The target is a lipoprotein from Corynebacterium: MLKKRLAVIIPLTALTLASCSTENALESHLSSADQSSHQSLNLRSIYGDEWVEFAIVCPYAPKDTVEAELQLEDTPVPRFGFDETQSILVLKSTSSNTEWISFKRTHIVDLCPVLSDYDISFRPTDSTLDFVFNLKNNVWEPTN

The starting design is an 81-residue minibinder: EEEEEEETEEERRRRYREEAWEWIQRLRRIIRDRYPEYYGELEEIIPPDVPPEDLSDEELEELLEKVRRLLIEAEREARRQ

Folding the sequences together gives this model.
Amino acid sequence: MLKKRLAVIIPLTALTLASCSTENALESHLSSADQSSHQSLNLRSIYGDEWVEFAIVCPYAPKDTVEAELQLEDTPVPRFGFDETQSILVLKSTSSNTEWISFKRTHIVDLCPVLSDYDISFRPTDSTLDFVFNLKNNVWEPTN
Amino acid sequence: EEEEEEETEEERRRRYREEAWEWIQRLRRIIRDRYPEYYGELEEIIPPDVPPEDLSDEELEELLEKVRRLLIEAEREARRQ
Repeated sequence: MLKKRLAVIIPLTALTLASCSTENALESHLSSADQSSHQSLNLRSIYGDEWVEFAIVCPYAPKDTVEAELQLEDTPVPRFGFDETQSILVLKSTSSNTEWISFKRTHIVDLCPVLSDYDISFRPTDSTLDFVFNLKNNVWEPTN
Repeated sequence: EEEEEEETEEERRRRYREEAWEWIQRLRRIIRDRYPEYYGELEEIIPPDVPPEDLSDEELEELLEKVRRLLIEAEREARRQ
């Protein structure tokens, strides 16, 4: 009888789909924070010094648009964009590697409280991001 | 070989159009469910009784863009409330 865990390749799939500890670092930080307080944070402190720039990709931003705005190729962005359930944090390293982290917009943090007009650009990870808790939607939302 | 590429291009074009139409329908449902005050404007954007196969590729892309922008507008207006 073959083991159900002939999924040795699937652990690599888990690596590609979910760098889970990396994807959850911002959520872990915000879930422990006082919801009545404005939270100011630094993505370099959360994700590490190798990540020097970040961008936010919102639902329905088409692949060609995201790639043109960020000057990237072969991204995981679907042709017509990600669906409405996701907001995406893109981290860019000093060697120009990228990490794409999906956040469920109803769970802890929504990076896209307002859908954008595709003015998508990299920002320094050592810049301050400010979050407030939206009581109606029960998630943290960026204000800047 | 040209004939094989033409058949492959036909299949790619069909898949592209199907995906675009599915996204249009998804965005319509979101507007209808979350932003019903925009339903009248949505119906002006989507021609009544025109099947998607009657739209050119350019018309289909324009329709998707208009529906997407209407959703963005609806979201922004809801935030102001």

The site is mostly loops. The binder's first helix lies against target Arg79, Phe80, Asp83 and Glu84, while its third helix reaches target Pro113, Val114, Leu115, Tyr118 and Glu141. Both helices meet the target's aromatic Tyr60 and Phe80. Note that each chain has an Arg79.

Nothing here is measured: structures and binding effects alike are computational predictions. Each candidate is built from, and compared with, the best design so far, called the template.

## Candidate 1: Glu4Asp

Binder Glu4 sits in a loop with no lasting target contact. One would expect the Glu4Asp variant to bind about as tightly as the template, which stays. Asp4 is also out of contact, so shortening this acid probably goes unnoticed.

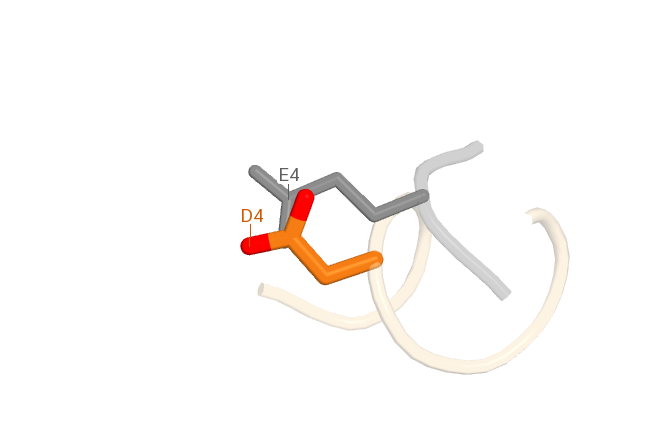
Glu4Asp, with the old side chain gray and the new one orange; target residues, blue in close-ups, are too distant to appear. Throughout, dashed lines are the polar contacts of just the one model drawn; some don't hold up in repeat predictions, and the text doesn't count them.

## Candidate 2: Leu27Ser

Leu27, in the binder's first helix, rests against target Tyr60. With Leu27Ser, the binder is predicted to grip better, and it becomes the template.

Ser27 makes no stable target contact. Elsewhere, binder Arg68 gains packing against target Pro62, and binder Trp23 leaves target Asp83. A smaller residue may let the helices settle differently.

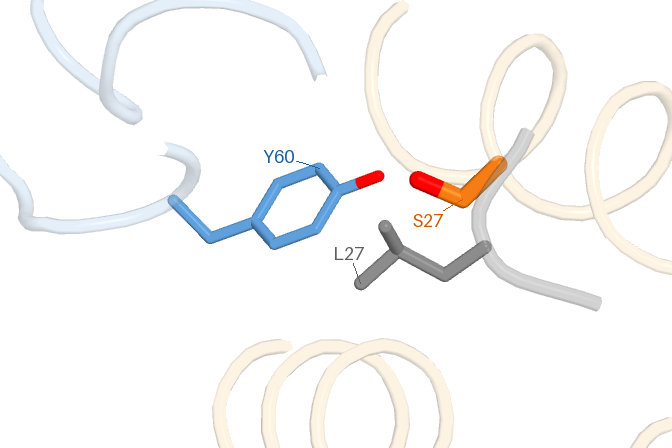
Leu27Ser beside target Tyr60.

## Candidate 3: Tyr16Trp + Arg79Gln

Binder Tyr16, in the first helix, lies against target Arg79 and Phe80. Binder Arg79, in the third, forms salt bridges with target Asp110 and Glu141 and touches Pro113, near the like-charged Arg105. The pair of replacements is predicted to weaken binding and is dropped.

Trp16 keeps only target Arg79, and Gln79 hydrogen-bonds to target Asn137. The lost salt bridges are a plausible cause, though either replacement could contribute.

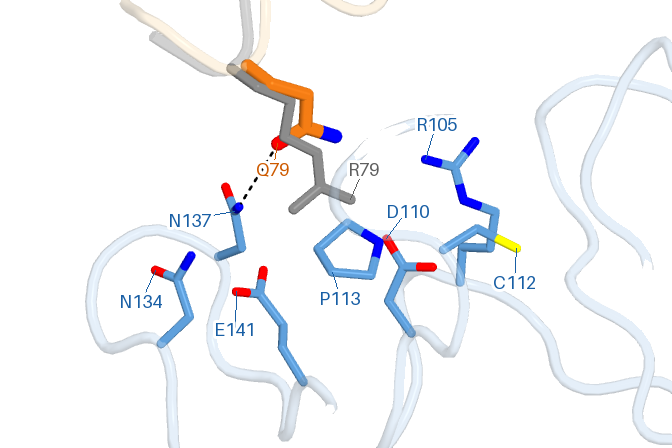
Binder Arg79Gln among target Arg105, Asp110, Pro113, Asn137 and Glu141.

## Candidate 4: Ala20Lys

Ala20, in the binder's first helix, sits against target Phe80. The Ala20Lys variant is computed to bind far less strongly than the template, which stands.

Lys20 still touches Phe80 but brings positive charge near target Arg79, and binder Tyr16 loses Phe80. Repulsion and crowding probably outweigh a new hydrogen bond from binder Arg68 to target Tyr118.

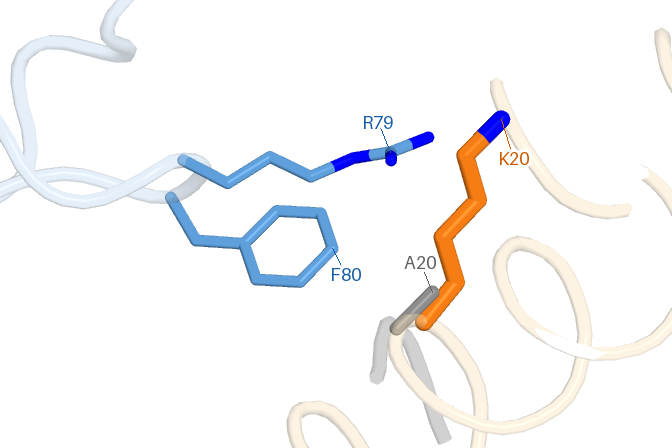
Ala20Lys with target Arg79 and Phe80.

## Candidate 5: Tyr16Phe + Ala20Met + Pro47Ser

Binder Tyr16 touches target Arg79 and Phe80, binder Ala20 touches Phe80, and binder Pro47 lies in a loop off the interface. The prediction is a large impairment, and nothing is kept.

The new residues have the same partners, so contacts do not explain the result. Methionine is uncharged, which hints that bulk alone may hurt at position 20, but this trio cannot establish it.

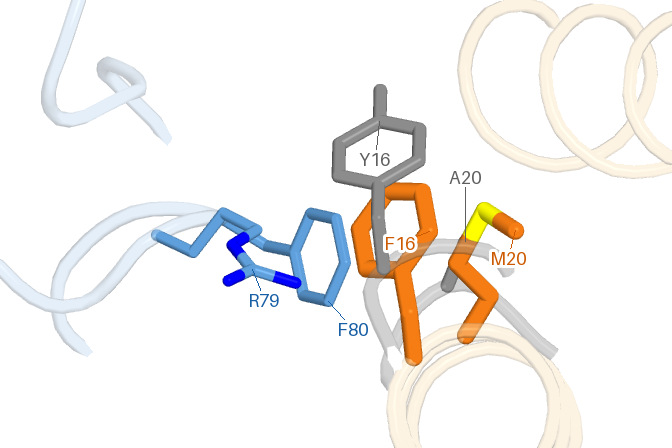
Tyr16Phe + Ala20Met against target Arg79 and Phe80.

## Candidate 6: Arg34His

In the template, Arg34 at the end of the first helix lies against target Glu84 and forms a salt bridge with it. One would expect Arg34His to bind about as tightly, so the template stays. His34 only grazes Glu84, suggesting that this salt bridge is worth little.

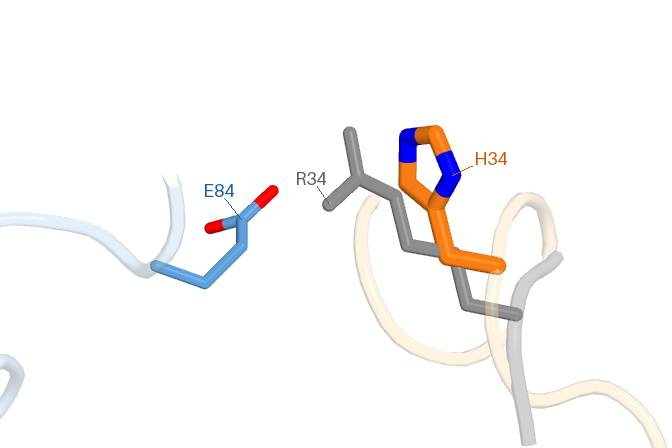
Arg34His near target Glu84.

## Candidate 7: Arg26His + Arg68Ile + Arg79Tyr

Binder Arg26, in the first helix, currently has no lasting contact. In the third, binder Arg68 lies against target Tyr60 and Pro62, and binder Arg79 engages target Asp110, Pro113 and Glu141. With all three replaced, the binder is predicted to grip far worse and is set aside.

The variant cannot be placed reliably on the target, so its contacts are unknown. Removing the third helix's well-connected arginines is a reasonable suspect.

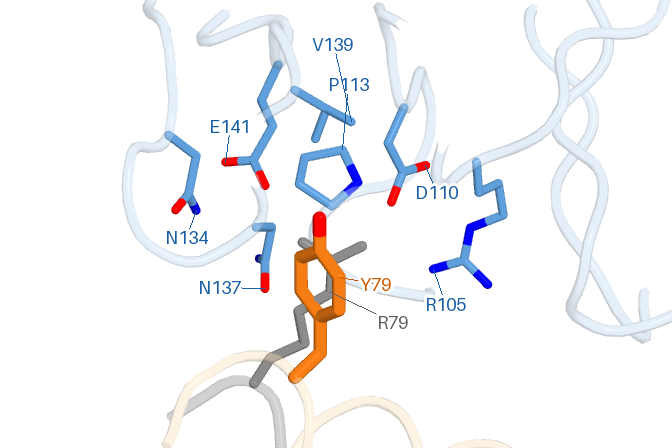
Binder Arg79Tyr, with the variant laid onto the template's pose, near target Arg105, Asp110, Pro113 and Glu141.

## Candidate 8: Leu71Phe + Ile72Val

In the binder's third helix, Leu71 and Ile72 both touch target Tyr60, and Ile72 also meets target Leu115. The combination is predicted to weaken binding greatly and is discarded.

Phe71 stays on Tyr60, but Val72 reaches only Leu115. Binder Arg68 loses target Pro62, while binder Arg80 gains a backbone hydrogen bond to target Lys136. Added bulk at 71, shorter reach at 72, or both may spoil the fit around Tyr60.

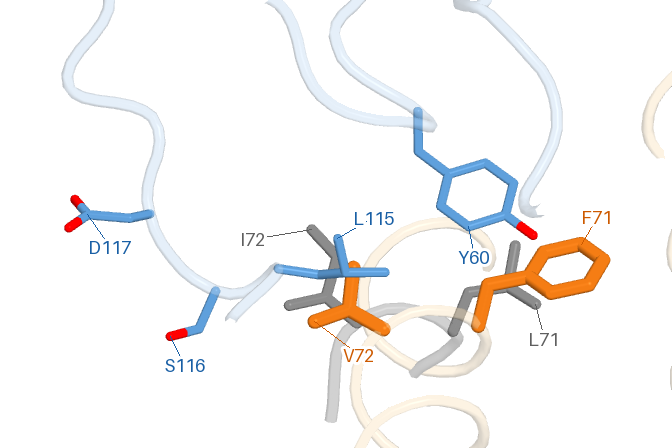
Leu71Phe + Ile72Val with target Tyr60, Leu115, Ser116 and Asp117.

## Candidate 9: Glu19Arg + Ala20Leu

On the binder's first helix, Glu19 forms a salt bridge with target Arg79, and Ala20 meets target Phe80. This variant is computed to bind far less strongly, leaving the template in place.

No trustworthy pose emerges. Chemically, the charge reversal could repel target Arg79 and the leucine could crowd Phe80, but the effects cannot be separated.

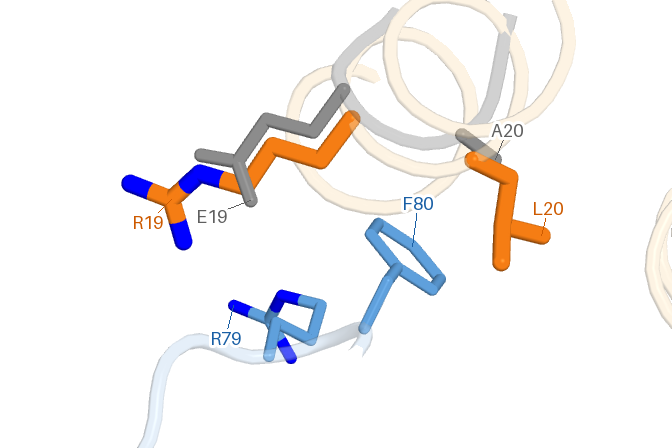
Glu19Arg + Ala20Leu, laid onto the template's pose, beside target Arg79 and Phe80.

## Candidate 10: Tyr16Phe + Ile30Val

Binder Tyr16 touches target Arg79 and Phe80, and Ile30, farther along the same helix, touches target Glu84. The prediction is a probable improvement, and this becomes the template.

Phe16 keeps its partners, so the tyrosine hydroxyl seems unnecessary. Val30 only brushes target Tyr60 and Glu84. These contacts do not explain the gain, and neither replacement can claim it alone.

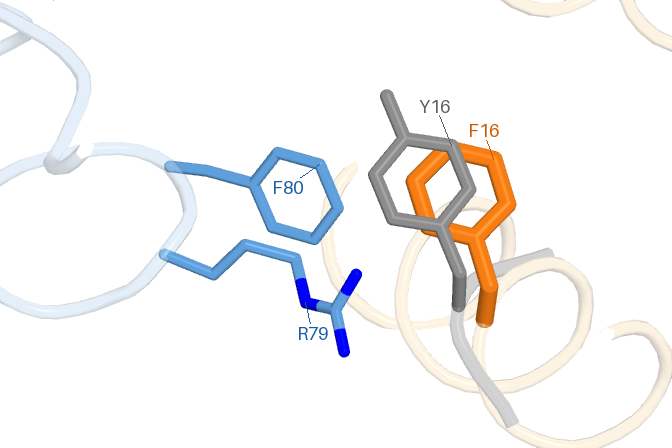
Tyr16Phe against target Arg79 and Phe80.

## Candidate 11: Glu3Ala + Trp23Phe + Leu64Ala

Binder Glu3 is a loop residue without a target partner, while binder Trp23 and Leu64 meet target Phe80 from the first and third helices. One would expect this variant to bind more tightly, and all three replacements enter the template.

Phe23 touches both target Tyr60 and Phe80, Ala64 still reaches Phe80, and Ala3 remains free. Binder Val30 settles against target Glu84, and binder Phe16 leaves Phe80. Smaller side chains may accommodate the target's rings better, though none is tested alone.

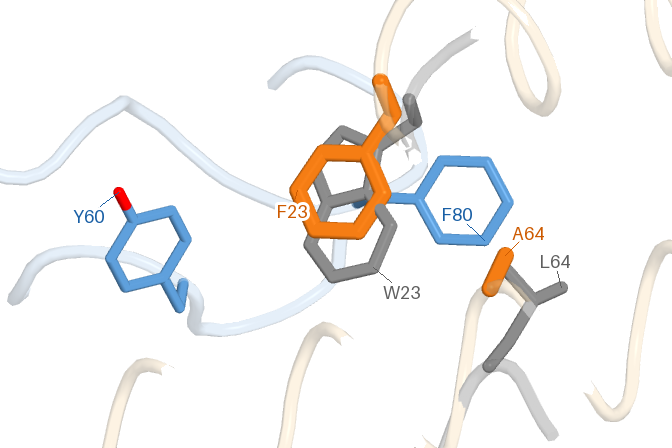
Trp23Phe + Leu64Ala with target Tyr60 and Phe80.

## Candidate 12: Glu2Ser

Glu2, in the binder's opening loop, has no regular target partner. With Glu2Ser, the predicted grip is about the same, and the template is unchanged. Ser2 finds no partner either, which probably explains the indifference.

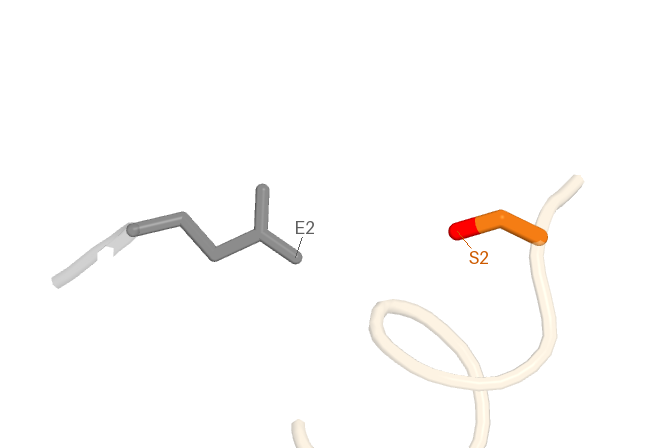
Glu2Ser, with the old binder laid onto the new pose and no target residue near enough to draw.

## Candidate 13: Ala20Val + Phe23Ile

Binder Ala20 and Phe23 share target Phe80, and Phe23 also touches target Tyr60. Replacing both is predicted to weaken binding sharply, so neither replacement is kept.

Val20 and Ile23 still meet Phe80, but Ile23 misses Tyr60. Binder Glu19 loses its salt bridge to target Arg79, and binder Arg15 is no longer near that like charge. Both new side chains branch close to the backbone, which may fit this helical face poorly.

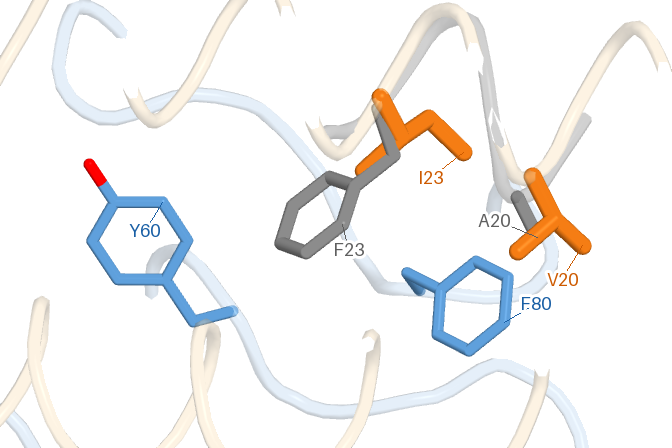
Ala20Val + Phe23Ile with target Tyr60 and Phe80.

## Candidate 14: Arg34Gln + Leu71Ala

Binder Arg34 pairs with target Glu84, and binder Leu71 leans on target Tyr60. The variant is computed to bind about as strongly as the template, which is retained.

Gln34 hardly reaches Glu84, and binder Gln81 loses a backbone hydrogen bond to target Lys136. Ala71 still touches Tyr60, suggesting that a methyl group is enough there.

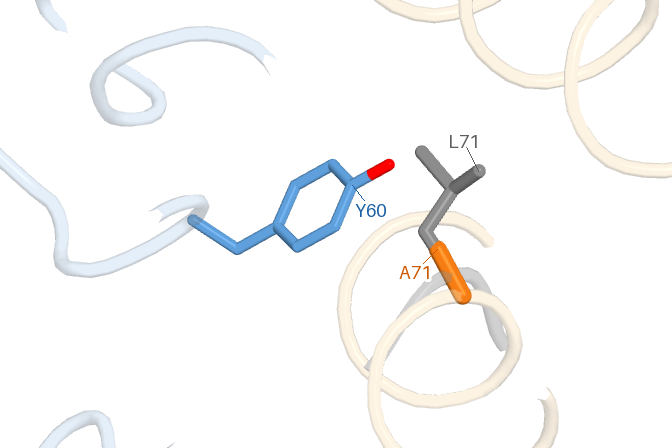
Leu71Ala beside target Tyr60.

## Candidate 15: Arg68Asn

Binder Arg68 now lies against target Tyr60 and Pro62, hydrogen-bonds to the Tyr60 backbone and forms a salt bridge with target Asp117. The prediction for Arg68Asn is a large impairment, so arginine stays.

Asn68 keeps only the hydrogen bond. Binder Ile72 also loses target Leu115 and Asp117, and binder Arg76 loses its hydrogen bond to the Leu115 backbone. Arginine's length and charge probably help seat this whole stretch of helix.

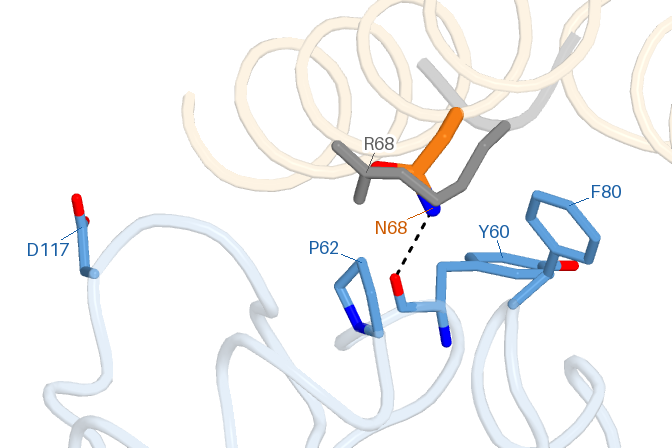
Arg68Asn among target Tyr60, Pro62, Phe80 and Asp117.

## Candidate 16: Glu19Asp + Phe23Ala + Ile72Leu

Binder Glu19 pairs with target Arg79, binder Phe23 spans target Tyr60 and Phe80, and binder Ile72 touches target Tyr60, Leu115 and Asp117. One would expect this variant to bind far more weakly, and it is dropped.

Asp19 trades the salt bridge for contact with Phe80, Ala23 scarcely reaches Phe80, and Leu72 loses Asp117. Binder Arg26 and Arg34 also lose contacts with target Glu84. Shorter side chains may loosen the first helix, but the blame cannot be apportioned.

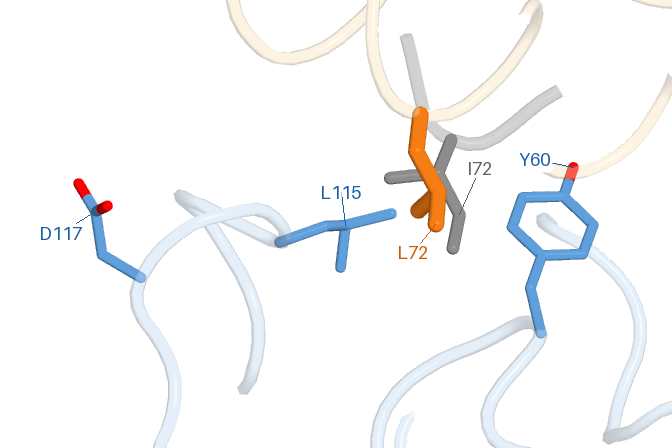
Ile72Leu with target Tyr60, Leu115 and Asp117.

## Candidate 17: Tyr35Thr

Binder Tyr35, in the loop after the first helix, just brushes target Glu84. With Tyr35Thr, the modelled grip is about the same, and the template stays. Thr35 has no lasting contact, but there is probably little to lose here.

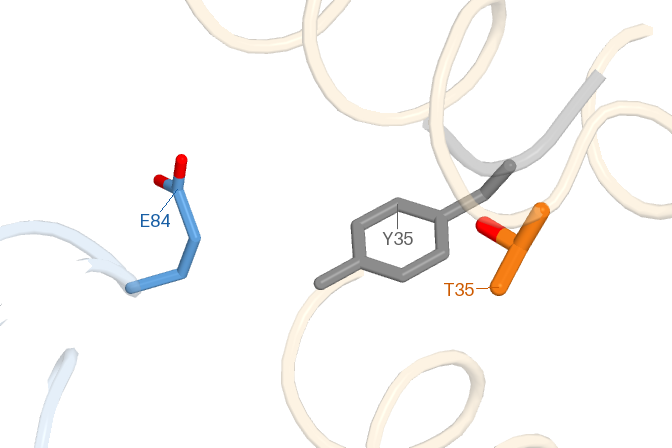
Tyr35Thr near target Glu84.

## Candidate 18: Arg76Pro + Arg79Glu

Late in the third helix, binder Arg76 hydrogen-bonds to the backbone of target Leu115, and binder Arg79 pairs with target Asp110 and Glu141. The combination is predicted to weaken binding and is not kept.

Pro76 rests against target Val114 and Leu115, while Glu79 merely grazes target Asn137. Binder Arg68 and Ile72 both lose target Asp117. Proline may distort the helix, and glutamate probably suits the acidic patch poorly.

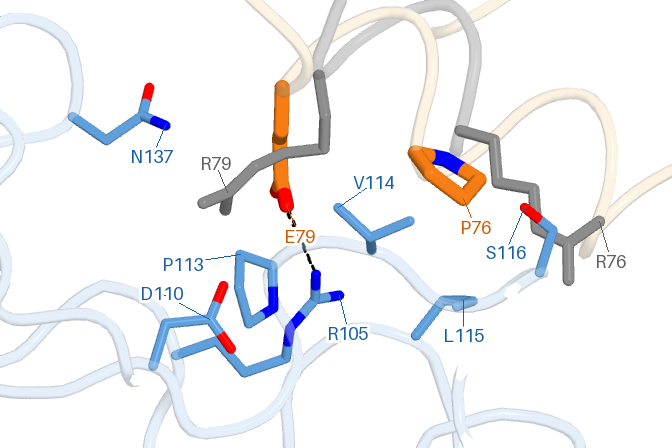
Binder Arg76Pro + Arg79Glu near target Arg105, Asp110, Pro113, Val114, Leu115 and Asn137.

## Candidate 19: Ser27Ala + Arg34Met + Leu71Ala

Binder Ser27 has no stable partner, binder Arg34 pairs with target Glu84, and binder Leu71 touches target Tyr60. The variant is computed to bind about as strongly as the template, which remains.

Ala27 and Met34 stay clear of the target, and Ala71 keeps Tyr60. This suggests that small size matters more than a hydroxyl at 27, and again that the salt bridge at 34 is dispensable.

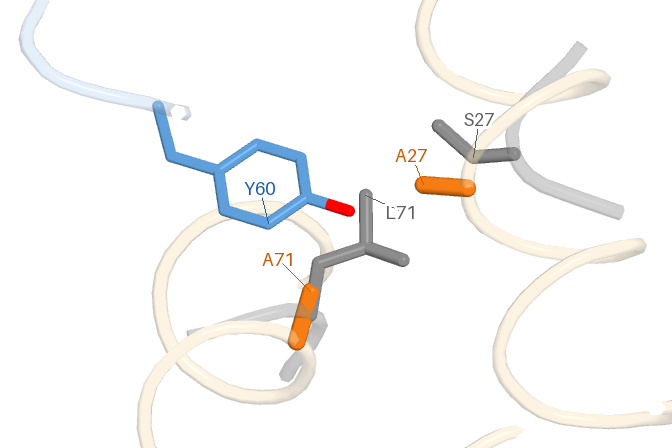
Ser27Ala + Leu71Ala beside target Tyr60.

## The best design

Candidate 11 is the best overall, predicted to bind far better than the start. It carries Glu3Ala + Tyr16Phe + Trp23Phe + Leu27Ser + Ile30Val + Leu64Ala.

Its sequence is: EEAEEEETEEERRRRFREEAWEFIQRSRRVIRDRYPEYYGELEEIIPPDVPPEDLSDEELEELAEKVRRLLIEAEREARRQ

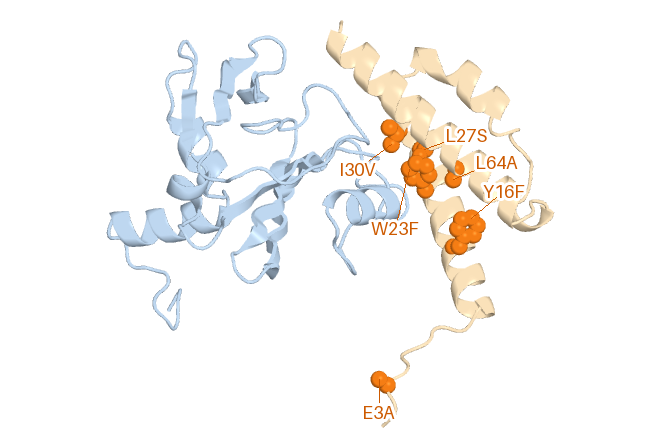
The final complex, with the target pale blue, the binder pale orange and side chains that differ from the start as orange spheres.

## What this target wants

Around target Tyr60 and Phe80, the predictions favor a compact binder surface: phenylalanine at 23 to span the rings, alanine at 20, and a small residue at 27. Binder Phe16, Val30 and Ala64 fit the same trend toward less bulk, although they, like Phe23, arrive only in combinations.

Around that core, the predictions favor long side chains of complementary charge. Binder Arg68, reaching target Tyr60, Pro62 and Asp117, has the clearest support. Combined replacements also argue for keeping binder Arg79 against target Asp110 and Glu141, binder Glu19 against target Arg79, and binder Ile72 and Arg76 along target Leu115.

Binder positions 2, 4, 34 and 35 tolerate the replacements tried, and 71 accepts leucine or alanine. The predictions argue against enlarging Ala20, since every candidate that does so fares far worse, and against shortening Arg68. With less certainty, they also discourage removing the ring at 23, adding bulk at 71, placing proline at 76, and removing or reversing the charges at 19 and 79.